A minibinder for uroporphyrin-III C-methyltransferase

The starting design is a helical minibinder of 69 residues that rests its second and third helices against a bacterial uroporphyrin-III C-methyltransferase.

Target sequence: MDIQIKRAYESADPADGYRILVDRLWPRGLTKEQVACDLWLKEIAPTTNLRKWFNHDHAKWAEFEQRYRDELSVNPGVKTLLDKAVEGKLTLLYGAHDTECNQAVVLRNYLLTQQ

Starting binder sequence: QLSYYFREFEENFNQFLAEMEQQGLDPDDPADMQYFVRSLLYRLRGGEEGDDDDDEEFVDFFESQYRQQ

The interface centers on a target loop running from D23 to T31. From the binder's helix 2, Q34 and R38 hydrogen bond to the backbone of target W26, and Y35 lies along target G29, L30 and T31. Binder E49, in a loop, pairs with target R28, while D53 and E56 in helix 3 form salt bridges with target R51.

All structures and binding changes here come from a computer model's assessment of each variant's interface, and none is measured. Each variant is made from and compared with the current lead, the best design up to that point. Substitutions always refer to the binder.

D52Y replaces a helix 3 aspartate that rests against target L25. Predicted binding is improved, and this variant becomes the current lead. The tyrosine keeps the L25 contact, lies against target R51 and hydrogen bonds to the backbone of target R24 and L25. Other contacts appear too, including binder V59 with target L25 and binder E49 with target H97. Tyrosine probably suits this spot because its ring covers surface while its hydroxyl reaches the loop backbone.

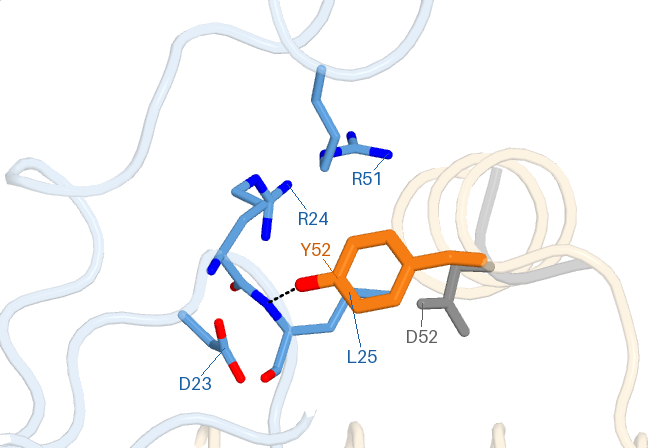
D52Y beside target D23, R24, L25 and R51, with the old side chain gray, the new one orange and target residues blue. These views use one predicted model apiece and draw its polar contacts as dashes; the text follows the consensus of the predictions, so the two can differ.

Y52M exchanges that tyrosine, with its bonds to the target backbone, for methionine. The substitution is predicted to weaken binding. Methionine still touches target L25 and R51, but the backbone bonds disappear, along with the other contacts that came with tyrosine. Nonpolar contact alone seems insufficient to replace them.

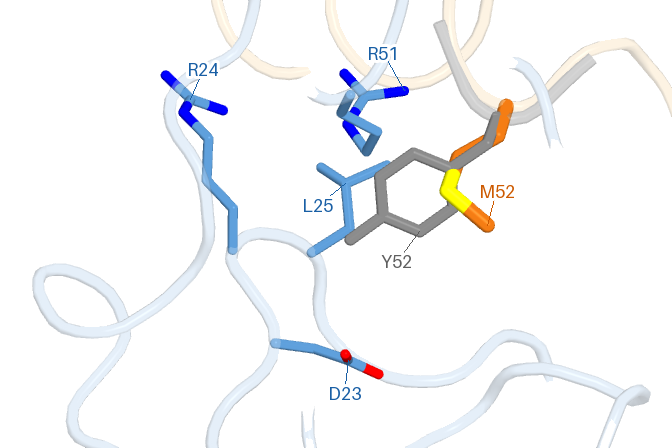
Y52M with target D23, R24, L25 and R51.

R67A shortens a helix 3 arginine that has no lasting contact with the target. Predicted binding is essentially unchanged, and the current lead stays. Alanine makes no contact either, as expected for a position outside the interface.

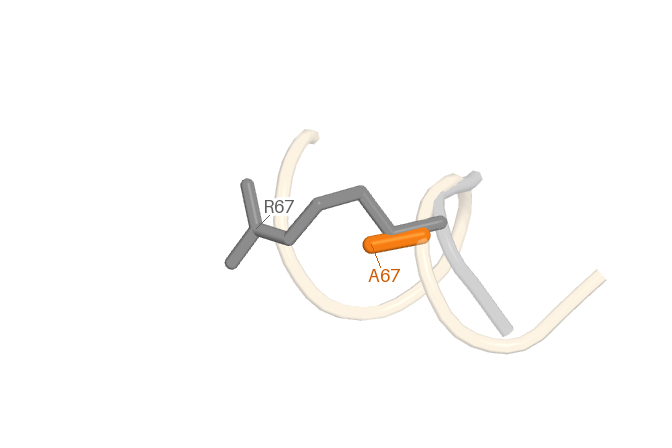
R67A, with no target residue near enough to draw.

S39N enlarges a helix 2 serine that grazes target G29. It is predicted to be harmless, and is not carried forward. Asparagine only brushes target R28 and G29, apparently too lightly to matter in this design.

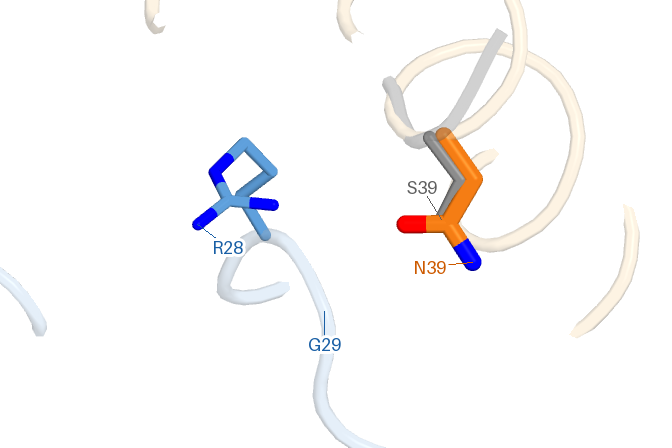
S39N near target R28 and G29.

Y35S/Y52K removes two tyrosines, the first lying along target G29 to T31 and the second bonded to the backbone of target R24 and L25. Predicted binding is greatly reduced. The binder can no longer be placed reliably, so there are no new contacts to interpret. Losing both rings, and putting lysine near target arginines, could each contribute.

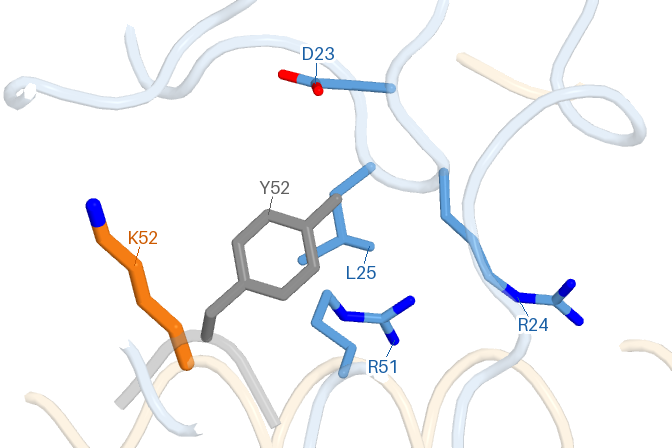
Y52K with target D23, R24, L25 and R51.

A31I/Q34S alters helix 2, where the alanine touches target W26 and K32, and the glutamine meets target L25, W26 and W40 while bonding to the W26 backbone. The pair is predicted to be very harmful. Isoleucine keeps the alanine's contacts and reaches target W40, but serine loses the hydrogen bond and only skims the tryptophans. Binder Y52 also loses its bond to target R24. Serine may be too short, though the bulkier isoleucine could also shift the helix.

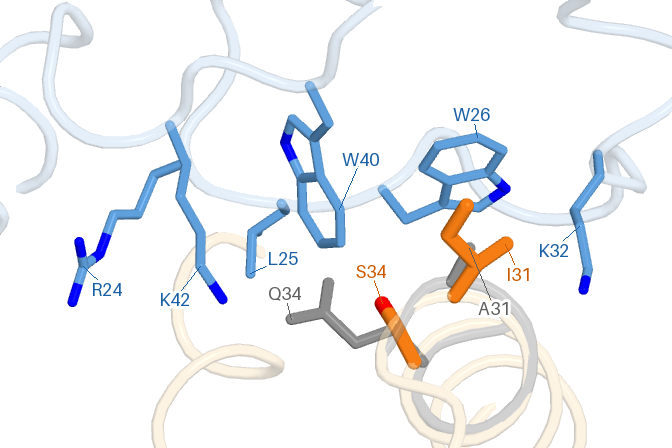
A31I/Q34S among target L25, W26, K32 and W40.

P30W/E56Y replaces a proline touching target W40 and a glutamate that forms salt bridges with target R24 and R51 and a hydrogen bond with T48. This variant is predicted to weaken binding sharply. Tryptophan finds no new partner, and tyrosine rests against target R24 and L25 without the glutamate's polar bonds. The bridge from binder D60 to target R24 also goes. Lost charge pairing is a likely cause, although the substitutions are not tested separately.

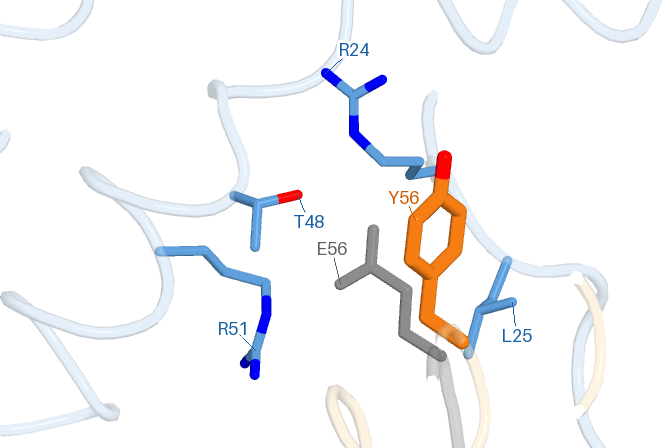
E56Y with target R24, L25, T48 and R51.

N14G/P30E changes a helix 1 asparagine away from the target and the same proline beside target W40. The pair is predicted to strengthen binding, and both join D52Y in the current lead. Glycine makes no target contact, while glutamate keeps the W40 contact and adds a salt bridge to target K42. That bridge is the plausible explanation, but no variant isolates it from N14G.

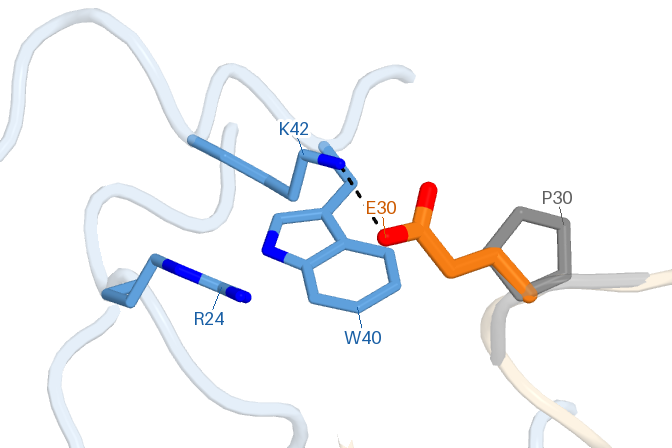
P30E near target R24, W40 and K42.

Q1S/Q34M replaces the binder's first residue, which is clear of the target, and the glutamine bonded to the backbone of target W26. Predicted binding is much reduced. Serine stays clear, and methionine still meets target L25, W26 and W40 but lacks the hydrogen bond. Binder V59 and D60 lose their contacts too. Both variants that replace Q34 fare badly, suggesting that its amide matters, though each carries a second substitution.

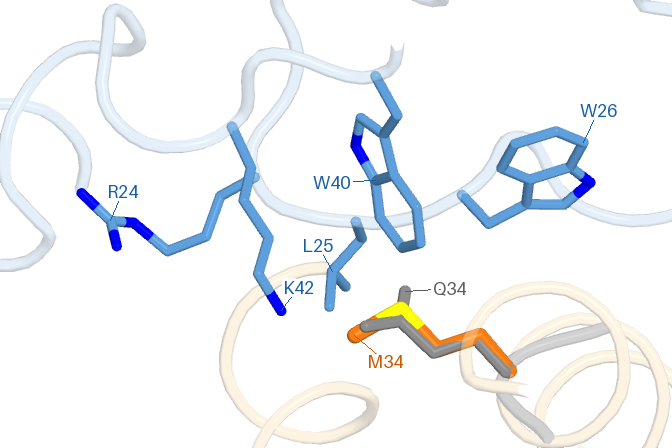
Q34M among target L25, W26 and W40.

M20L swaps a helix 1 methionine that does not engage the target. The change is predicted to be harmless and is not kept. Leucine also stays out of the interface, and presumably fills a similar nonpolar role within the binder.

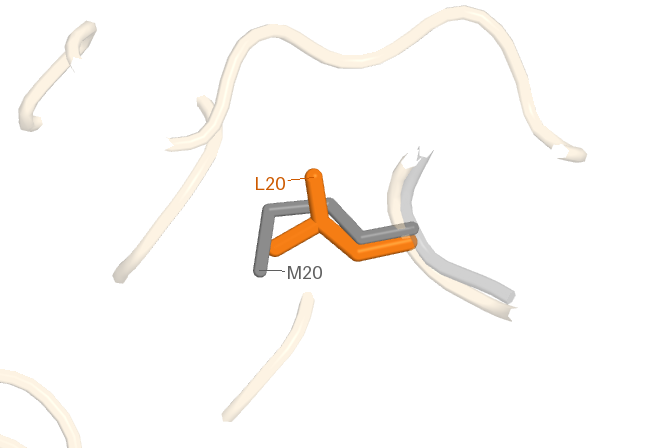
M20L, with no target residue in drawing range.

D55A trims a helix 3 aspartate that only grazes target L25. It is predicted to be harmful. Alanine grazes the same residue, so the contacts do not explain the result.

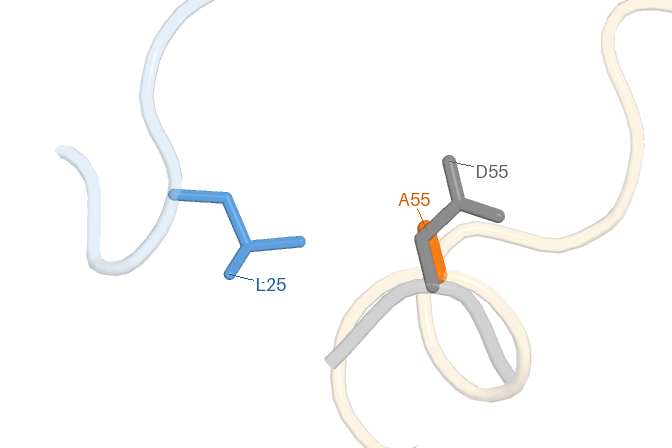
D55A beside target L25.

S39N returns, now on a current lead in which the serine has no consistent target contact. This time predicted binding is reduced. Asparagine bonds to the backbone of target G29, and binder D51 gains contacts with target H56 and H97, but binder Y52 loses its backbone bonds. The new contacts may pull the binder out of a better arrangement. Since S39N was neutral earlier, its effect appears to depend on the surrounding design.

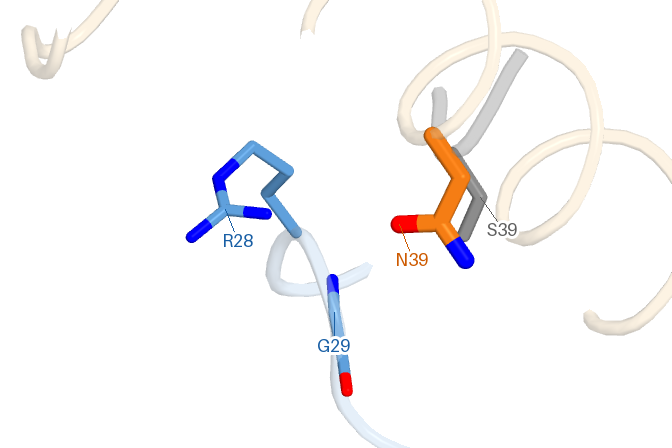
S39N alongside target R28 and G29.

Y35Q/R38M replaces the tyrosine along target G29 to T31 and the arginine that touches target L25 and R28 and bonds to the W26 backbone. Together they are predicted to weaken binding greatly. Glutamine turns to target W26, T31 and the K32 backbone, while methionine retains only target R28. Binder D55 now pairs with that arginine, but binder R45 brings a like charge close to it. Helix 2 seems to lose its fit along the loop, through either substitution or both.

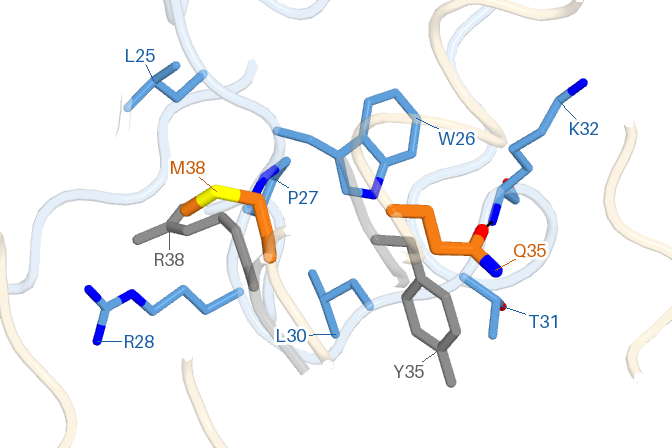
Y35Q/R38M with target L25, W26, R28, L30, T31 and K32.

D32S/M33L changes neighbors in helix 2, an aspartate that now only brushes target K32 and a methionine with no target partner. Predicted binding is about the same, and neither is kept. Serine brushes K32 in turn and leucine stays clear, so little appears to be at stake.

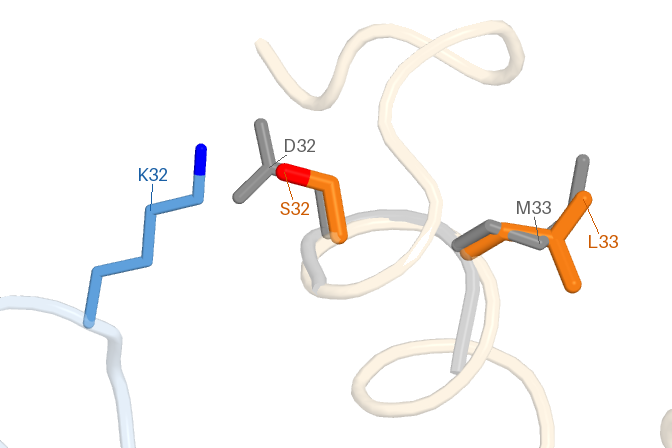
D32S/M33L near target K32.

D60W puts tryptophan in place of the helix 3 aspartate paired with target R24. The substitution is predicted to be harmful. Tryptophan finds no stable contact, binder E56 loses its bridge to target R51, and binder V59 leaves target L25. This basic patch seems better served by a small acid than by a large ring.

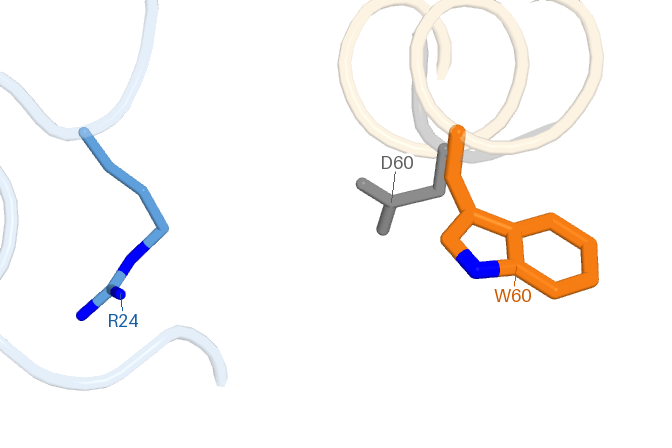
D60W beside target R24.

Y52I revisits the tyrosine that touches target L25 and R51 and bonds to the loop backbone. Predicted binding is reduced. Isoleucine holds only the L25 contact, and binder R38 slips off that same leucine. Like methionine, it offers nonpolar surface without a hydroxyl, supporting the idea that tyrosine's reach and hydrogen bonds matter.

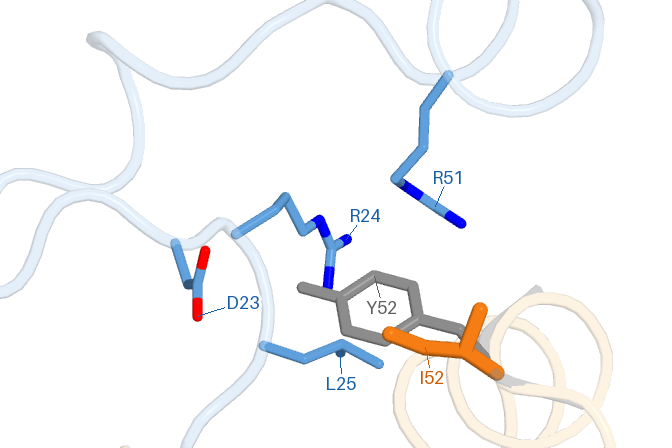
Y52I with target D23, R24, L25 and R51.

G50A adds a methyl group to a loop glycine with no regular target contact. It is predicted to weaken binding. Alanine gains no contact, and binder E56 fits less closely against target R24. Glycine allows backbone angles that alanine disfavors, so the loop may need it to position helix 3.

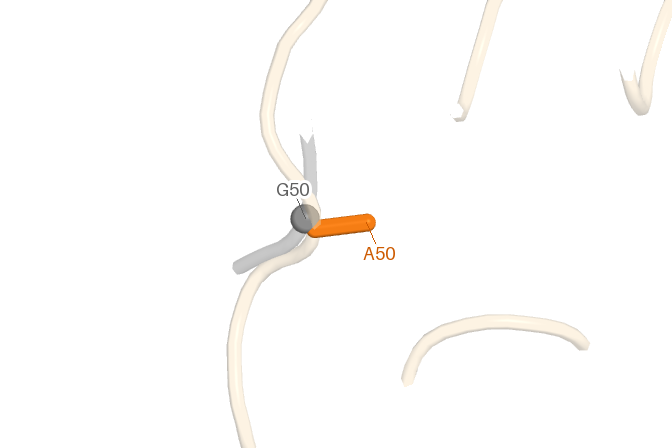
G50A, with no target residue close enough to show.

D32S is now tried alone, replacing the aspartate in light contact with target K32. Predicted binding is effectively unchanged, and the current lead stands. Serine makes the same glancing contact, again suggesting that this particular charge is dispensable.

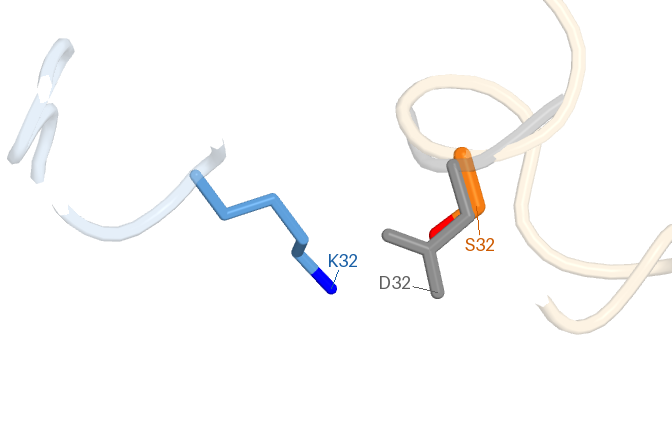
D32S beside target K32.

Y42E/E49D changes two residues that lie against target R28, the glutamate also forming a salt bridge with it. The combination is predicted to be very harmful. The new E42 scarcely reaches the arginine, the shorter D49 loses contact, and binder Y52 loses its backbone bonds and its contact with target L25. Whichever substitution matters more, extra negative charge apparently cannot make up for lost reach and fit.

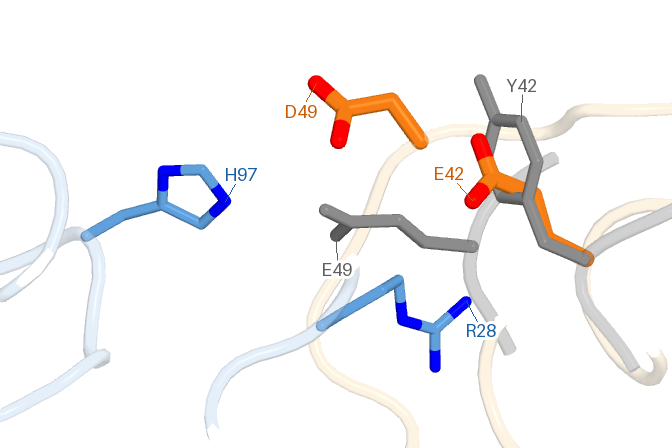
Y42E/E49D near target R28 and H97.

The best design overall is N14G/P30E/D52Y, whose predicted binding is greatly improved over the start and whose interface is modelled with confidence.

Final binder sequence: QLSYYFREFEENFGQFLAEMEQQGLDPDDEADMQYFVRSLLYRLRGGEEGDYDDDEEFVDFFESQYRQQ

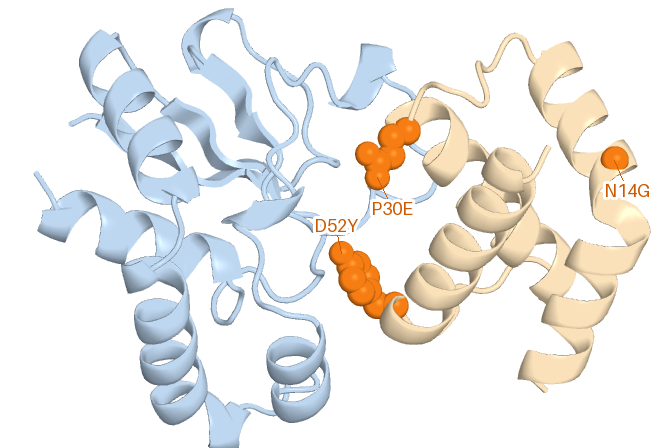
The final complex, with the target pale blue, the binder pale orange and the substitutions N14G/P30E/D52Y as orange spheres.

The predictions favor a binder that both covers the target's central loop and hydrogen bonds to its backbone. Binder Y52 is the clearest case, since aspartate, methionine and isoleucine all do less well. Binder Q34 and R38 appear to play a similar role at target W26, with the rings of binder Y35 and Y42 lying farther along the loop, although that evidence comes from paired substitutions.

Around this center, the predictions favor acids that reach the target's basic residues: binder E30 for target K42, E49 for target R28, E56 for target R24 and R51, and D60 for target R24. They also favor keeping binder S39, G50 and D55, while binder positions 20, 32, 33 and 67 tolerate the substitutions tried. The changes to avoid are trading backbone hydrogen bonds for purely nonpolar contact, shortening side chains that reach the loop, and replacing paired acids with bulky aromatic rings.